# Redesigning a minibinder for a Paenibacillus DUF7662 domain

The target is a DUF7662 domain-containing protein from an unclassified Paenibacillus, and the sequence used here may be just one domain of it. The site is built from helices, strands and loops, with aromatic and aliphatic side chains lying among polar ones.

Target sequence: MSKYDRLNDYLKNQIEIKLSYSELQQVIGYPLPPSAHTDRTWWGNTMNPTRTQAHAWLTAGWKVKGVDLGKSVIFIRNDVDSR

The binder is a helical miniprotein of 94 residues.

Starting binder: QSSSPAAAIVELIFSLQYLATSNFLEELEEIKKKKGKDGKKAIKKAKKRLIELYESRIEFLKELKKKYKDSPEAKKAINKAIKIYKKKKKKAKQ

In silico complex, binder last:
Amino acid sequence: MSKYDRLNDYLKNQIEIKLSYSELQQVIGYPLPPSAHTDRTWWGNTMNPTRTQAHAWLTAGWKVKGVDLGKSVIFIRNDVDSR
Amino acid sequence: QSSSPAAAIVELIFSLQYLATSNFLEELEEIKKKKGKDGKKAIKKAKKRLIELYESRIEFLKELKKKYKDSPEAKKAINKAIKIYKKKKKKAKQ
């Protein structure tokens, strides 16, 4: 199953996506900072002003579901149907 | 509301890219406050890197559009993002 097939399955059945650090850095065109590799709290879902990276995914309607430090991150869509 | 999952993923990608650009632009504004030869060298280097960043994002988005060719909503979002980066690249060259 290719990486594109896995993405298609997520689009059909779920609103989450797993990205490797390599894929994420390719997407943004910039290396992730050392904190992203070593500090799980860097990935926290907070609107704290110092957590500007969290502002990016949260304002797009997404949350970090989990992180495997140095390897991958899972984003989930922050659904408006949640009460 | 009822945006497709493909379009939602494209919006995440664009927002992550926007964050990286916003941080870089803030650093550029601080560099502009520096004076003399070192400030001018730093500004030139930052502009070159910014142009390369926009080029890389346009290339990535073109490949992403091939992947989502069957989603009109995703293609529309990708085309909008490409237009934004082309405009920013042109401005950065000025």

Every structure and binding outcome here is a computer prediction, not a measurement. Each variant mutates the current lead, meaning the best design so far, and is compared with it. The starting binder holds that role first, although it cannot be placed reliably on the target.

## 1. Glu55→Lys

This mutation reverses a charge in the binder's second helix, where Glu55 has no known target contacts. The variant is predicted to engage the target about as strongly as the current lead. Its placement is still uncertain, and Glu55 stays.

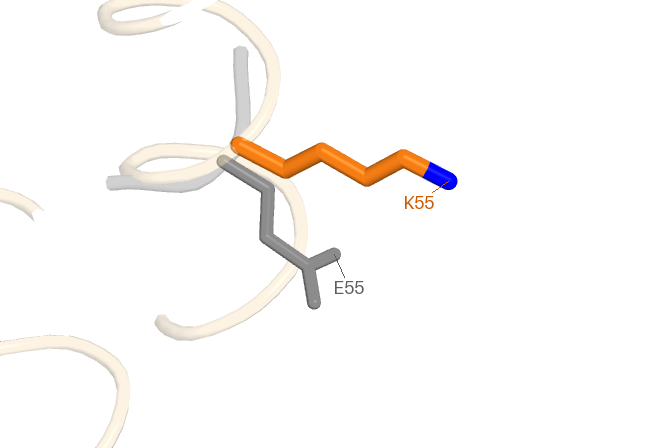
Glu55→Lys, with the old side chain in gray and the new in orange; target residues, blue in these close-ups, are too distant to appear. Throughout, dashed lines are the polar contacts of just the one model drawn; the description keeps to bonds found in a majority of the models.

## 2. Leu12→Met/Leu19→Ala

Two leucines in the binder's first helix, neither with an established partner, become a flexible methionine and a small alanine. The modelled complex is less stable. Losing hydrophobic bulk could matter, but no dependable binding mode emerges to support that idea. Both leucines stay.

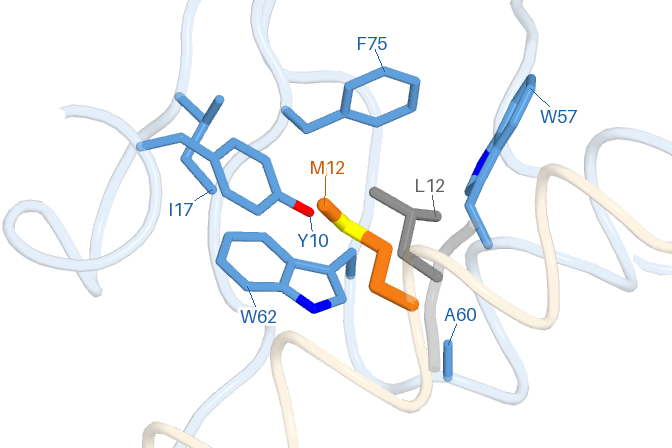
Leu12→Met, shown with target Tyr10, Ile17, Trp57, Ala60, Trp62 and Phe75.

## 3. Ser3→Glu/Pro5→Trp

An acid and a large aromatic ring go in near the start of the first helix, at positions with no defined contacts. Predicted affinity falls. The binder still has no settled position, so contacts cannot explain the drop, and the pair is discarded.

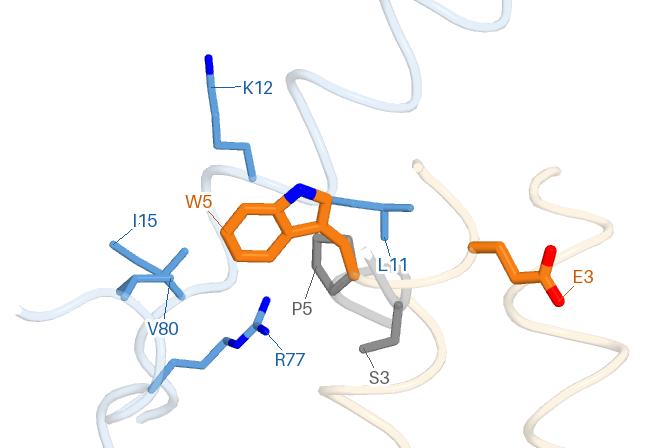
Ser3→Glu/Pro5→Trp, shown with target Leu11, Lys12, Ile15, Arg77 and Val80.

## 4. Ser3→Tyr/Leu12→Trp

Both of these first-helix residues, whose partners are unknown, become aromatic. Against the current lead, the variant is predicted to bind more weakly. Its docking remains unresolved, so added aromatic surface is apparently not enough in itself. Neither mutation is kept.

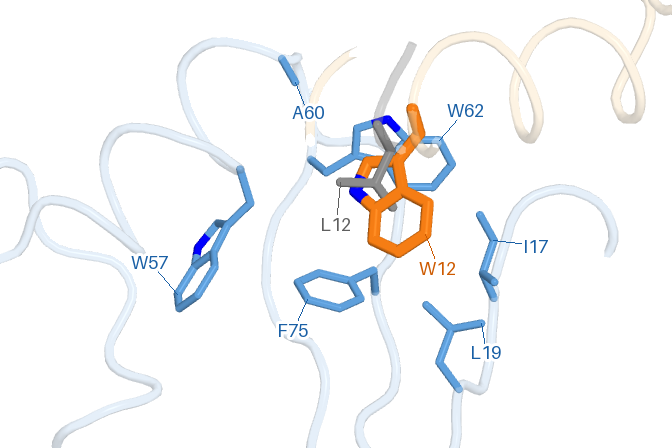
Leu12→Trp, shown with target Ile17, Leu19, Trp57, Ala60, Trp62 and Phe75.

## 5. Ala20→Tyr/Lys67→Trp

Each helix receives an aromatic residue, again where no contacts can be assigned. Together the mutations reduce predicted binding. There is no trustworthy interface from which to read a cause, and the starting binder remains the current lead.

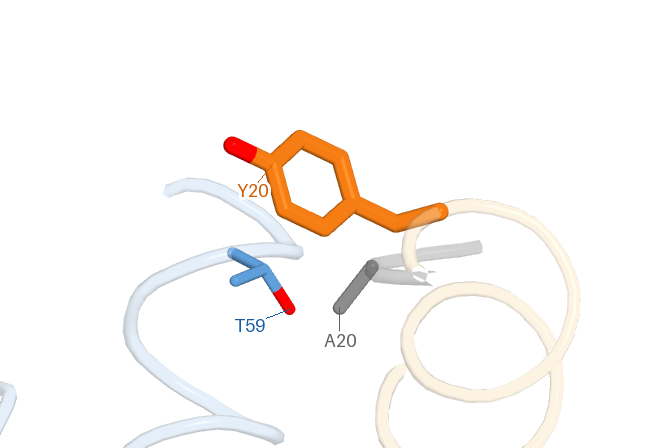
Ala20→Tyr beside target Thr59, with the old binder laid onto the new pose.

## 6. Ser3→Asp/Leu19→Trp

The first helix gains an acid at position 3 and an indole ring at position 19, neither of which has a known partner yet. For predicted binding, the pair is highly beneficial, and this variant becomes the current lead.

The binder now docks convincingly. Its Trp19 nestles against target Trp42, Thr52, Gln53 and Ala56 and hydrogen bonds to Thr52, while Asp3 makes no lasting contact. Tryptophan offers a broad nonpolar face plus a hydrogen bond donor, a good match for this partly polar patch. It is the likelier source of the gain, though the mutations are not tested separately.

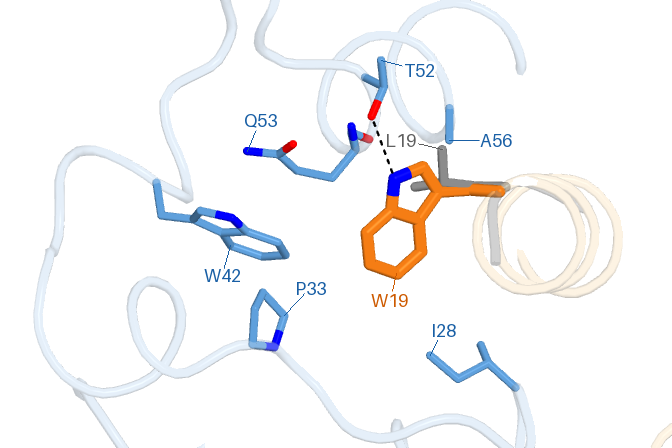
Leu19→Trp, shown with target Ile28, Pro33, Trp42, Thr52, Gln53 and Ala56.

## 7. Arg57→Gln

Arg57, in the binder's second helix, hydrogen bonds to the backbone of target Ile28. The glutamine variant is predicted to engage the target more strongly and becomes the current lead.

Gln57 keeps that bond, and binder Leu53 now reaches target Tyr30. A shorter, neutral side chain may satisfy the backbone while letting the helix sit more snugly.

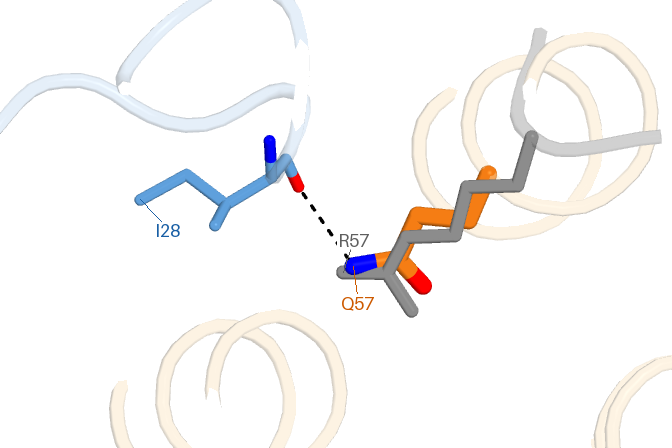
Arg57→Gln, shown with target Ile28.

## 8. Ala20→His

Binder Ala20, next to Trp19, rests against target Ile28 and Tyr30. With histidine there, the modelled complex is less stable, so the mutation is dropped.

His20 touches Tyr30 but not Ile28. Elsewhere, binder Gln17 and Phe60 pick up target Val27 and Gln26 respectively, while binder Leu16 loses Phe75 and Leu53 loses Tyr30. A rigid, polar ring probably fits poorly beside the nonpolar Ile28.

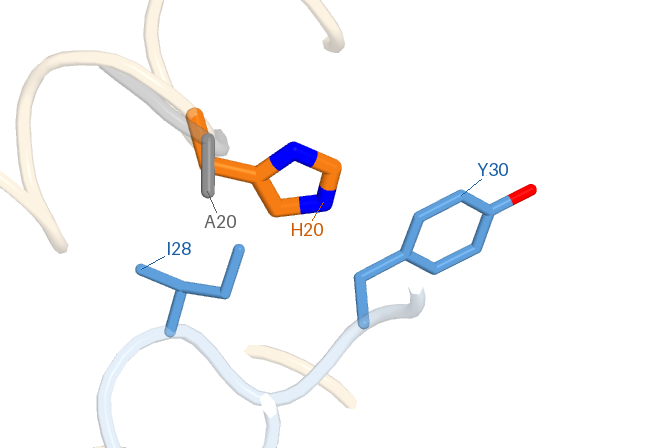
Ala20→His, shown with target Ile28 and Tyr30.

## 9. Ala8→Gln/Leu16→Trp

In the first helix, Ala8 lies against target Trp62 and Arg77, with a backbone hydrogen bond to Trp62, and Leu16 touches target Phe75. Enlarging both causes a large loss of predicted affinity, and neither change is kept.

Gln8 retains the hydrogen bond and meets target Ile15 and Arg77. Trp16 reaches Leu24, Ile28, Trp42, Trp43, Gln53, Trp57 and Phe75, while binder Leu53 loses Tyr30. So much contact looks attractive, but it may reflect a ring forced into too little space. Gln8 could share the blame.

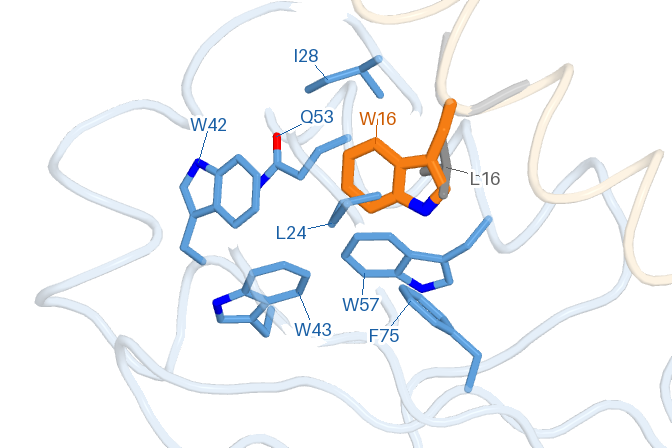
Leu16→Trp, shown with target Leu24, Ile28, Trp42, Trp43, Gln53, Trp57 and Phe75.

## 10. Pro5→Glu/Asn23→Glu

These positions flank the first helix's binding face: Pro5 contacts target Ile15, and Asn23 only grazes target Tyr30 and Thr52. The double glutamate variant is predicted to bind more tightly and takes over as the current lead.

Glu5 still touches Ile15, while Glu23 lies against Tyr30 and hydrogen bonds to Thr52. Glutamate's extra reach may explain the gain, although replacing proline could also help the helix.

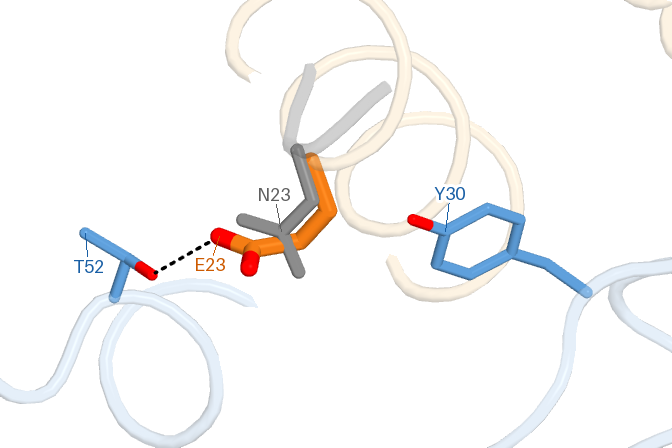
Asn23→Glu, shown with target Tyr30 and Thr52.

## 11. Ala20→Met

Binder Ala20, still against target Ile28 and Tyr30, now becomes methionine. This boosts predicted binding, and the variant becomes the current lead.

Met20 holds both partners, and binder Trp19 gains a contact with Ile28. Binder Gln17 and Phe60 gain contacts and Leu16 loses Phe75, but the same happens with histidine, so those shifts hardly explain the difference. More likely, a flexible nonpolar chain fills the space better than alanine and suits Ile28 better than histidine.

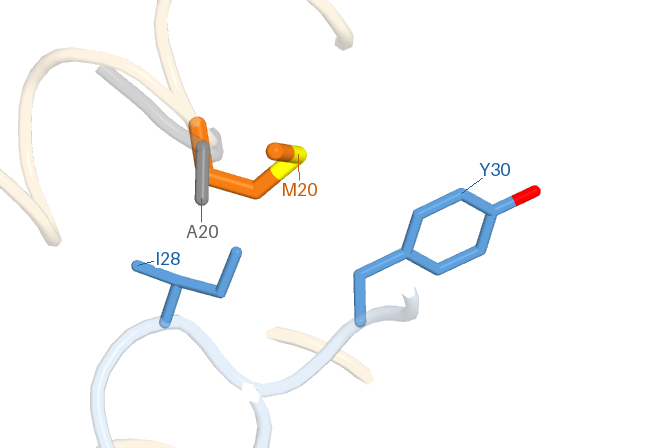
Ala20→Met, shown with target Ile28 and Tyr30.

## 12. Phe24→Asp

One helical turn further along, binder Phe24 leans on target Tyr30. Replacing it with aspartate is very harmful to predicted binding, so phenylalanine stays.

Asp24 finds no steady partner, and binder Trp19 loses Ile28. A short, charged side chain cannot reproduce the contact between aromatic rings, which may help seat the neighboring residues too.

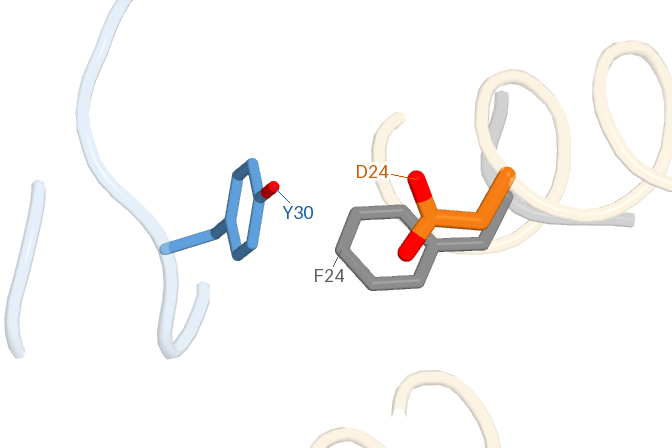
Phe24→Asp, shown with target Tyr30.

## 13. Leu16→Lys/Met20→Ala

In the current lead, Leu16 just brushes target Leu24, Val27, Ile28 and Trp57, while Met20 contacts Ile28 and Tyr30. The variant is predicted to engage the target far less strongly and is discarded.

It no longer docks reliably. Reverting Met20 gives up an earlier gain, but designs with Ala20 do dock. That points to Lys16, which would bring a charge into hydrophobic surroundings.

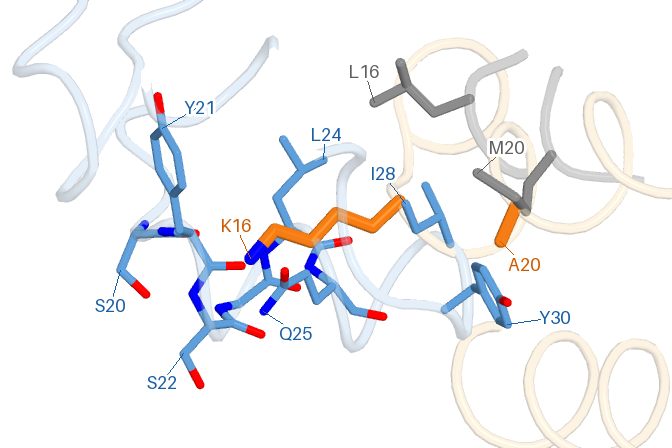
Leu16→Lys/Met20→Ala laid onto the earlier design's pose, with target residues including Tyr21, Leu24, Ile28 and Tyr30.

## 14. Ala8→Asp/Arg49→Glu

Binder Ala8 touches target Arg77 and makes a backbone hydrogen bond to Trp62. Arg49, in the second helix, hydrogen bonds to target Tyr30. With acids at both positions, the modelled complex is about equally stable, and the current lead stands.

Asp8 keeps those contacts and adds a salt bridge to Arg77, but sits near the like-charged target Asp79. Glu49 makes no consistent contact. The new attraction may be offset by repulsion and the lost hydrogen bond.

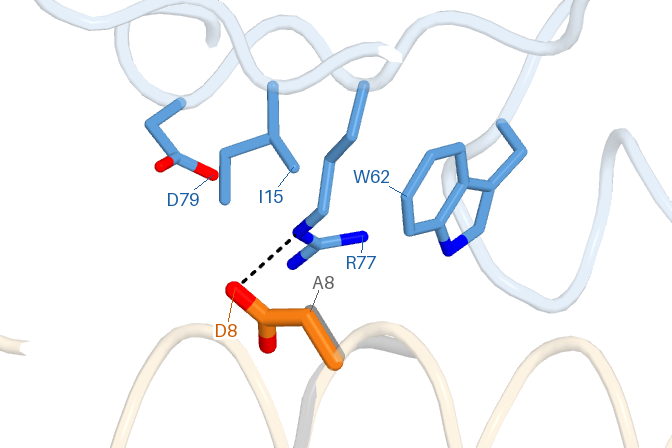
Ala8→Asp, shown with target Ile15, Trp62, Arg77 and Asp79.

## 15. Trp19→Asn/Gln57→Tyr

Binder Trp19 contacts target Ile28, Trp42, Thr52, Gln53 and Ala56 and hydrogen bonds to Thr52. Gln57 bonds to the Ile28 backbone. With both replaced, predicted affinity drops sharply, and the pair is rejected.

The binder's position becomes uncertain again. Asparagine cannot cover the surface that tryptophan does, which fits the idea of Trp19 as an anchor, but the bulky Tyr57 may also contribute.

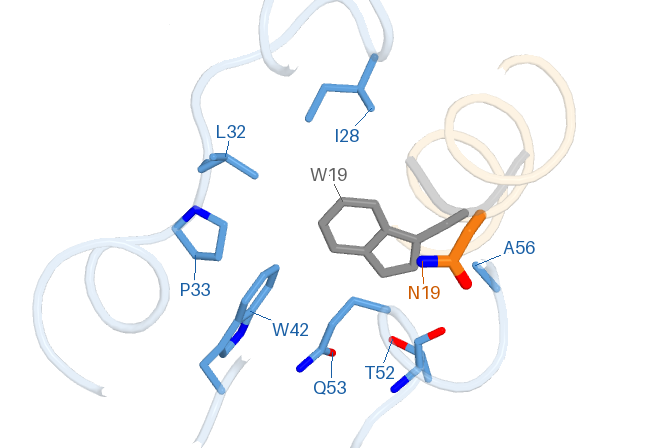
Trp19→Asn laid onto the earlier design's pose, with target Ile28, Leu32, Pro33, Trp42, Thr52, Gln53 and Ala56.

## 16. Glu5→Arg/Leu53→Phe

Binder Glu5 touches target Ile15, and Leu53, in the second helix, sits against target Gly29. The variant is predicted to bind much more weakly than the current lead and is set aside.

Arg5 keeps Ile15 and hydrogen bonds to the backbone of target Glu16. Phe53 touches Ile28 as well as Gly29, while binder Trp19 loses Ile28. The larger ring might disturb the fit there, or the charge reversal might be costly; the contacts do not settle it.

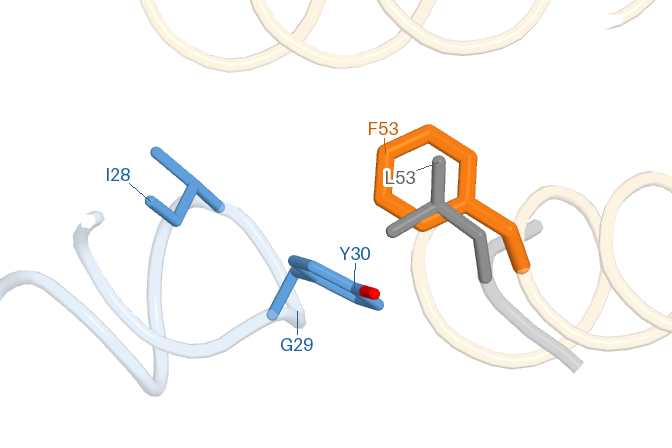
Leu53→Phe, shown with target Ile28, Gly29 and Tyr30.

## 17. Met20→His/Phe24→Ile

Both binder residues contact target Tyr30, and Met20 also meets Ile28. Changing them together greatly reduces predicted binding, so both stay as they are.

His20 again touches only Tyr30, and Ile24 has no stable target contact. Both mutations plausibly hurt. Isoleucine is hydrophobic yet misses Tyr30 just as aspartate does, suggesting that position 24 needs phenylalanine's reach or flat ring.

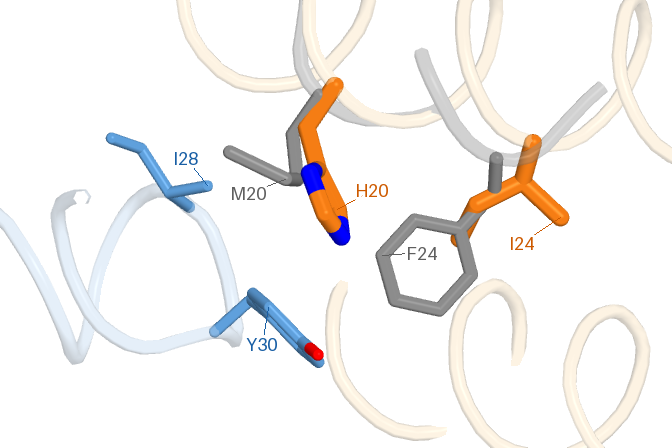
Met20→His/Phe24→Ile, shown with target Ile28 and Tyr30.

## 18. Leu16→Tyr

Binder Leu16, in light contact with target Leu24, Val27, Ile28 and Trp57, is mutated alone. Tyrosine proves very harmful to predicted binding and is not kept.

The variant has no dependable docking position. Together with the tryptophan and lysine variants, this suggests a confined, nonpolar space that tolerates neither bulk nor charge. Light contact need not mean room to grow.

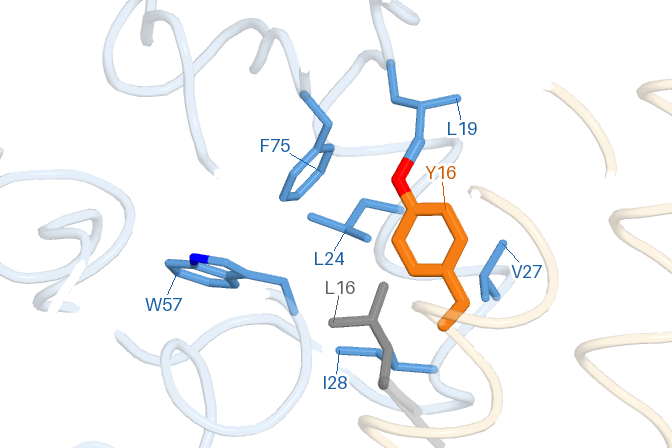
Leu16→Tyr, shown with target Leu19, Leu24, Val27, Ile28, Trp57 and Phe75.

## The final design

The best design overall is variant 11, carrying Ser3→Asp/Pro5→Glu/Leu19→Trp/Ala20→Met/Asn23→Glu/Arg57→Gln. It is predicted to bind far better than the starting binder, through a confidently modelled interface.

Final binder: QSDSEAAAIVELIFSLQYWMTSEFLEELEEIKKKKGKDGKKAIKKAKKRLIELYESQIEFLKELKKKYKDSPEAKKAINKAIKIYKKKKKKAKQ

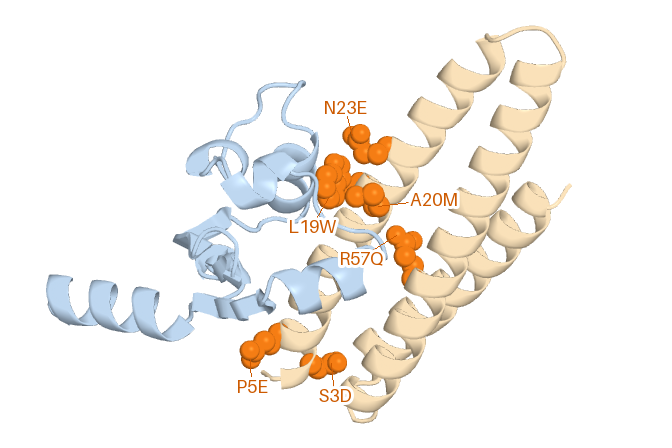
The final complex, with the target in pale blue, the binder in pale orange and side chains that differ from the start as orange spheres.

## What this target wants from a binder

The predictions favor a helix anchored by tryptophan at binder position 19, against target Trp42, Thr52, Gln53 and Ala56. Beside it, they favor flexible, nonpolar Met20 over Ile28 and Tyr30, aromatic Phe24 against Tyr30, and leucine at position 16.

Earlier in that helix, binder Ile9 and Leu12 cover the hydrophobic patch around target Trp62, Ile13 meets Val27, and Glu11 forms a salt bridge with Arg77. These appear in the final model but are not probed in a docked design. The second helix adds Leu53 against target Gly29 and Phe60 against Gln26 and Val27.

For polar contacts, the predictions favor neutral Gln57 at the target's Ile28 backbone and, as a pair, Glu5 and Glu23, the latter bonding to Thr52. Binder Ser15 and Gln17 also bond to the target's backbone, at Ala56 and Val27.

They disfavor aromatic bulk or a positive charge at binder position 16, histidine at 20, and shrinking the rings at 19 or 24. Extra contacts alone are a poor guide here: the favored side chains appear to fit without unseating their neighbors.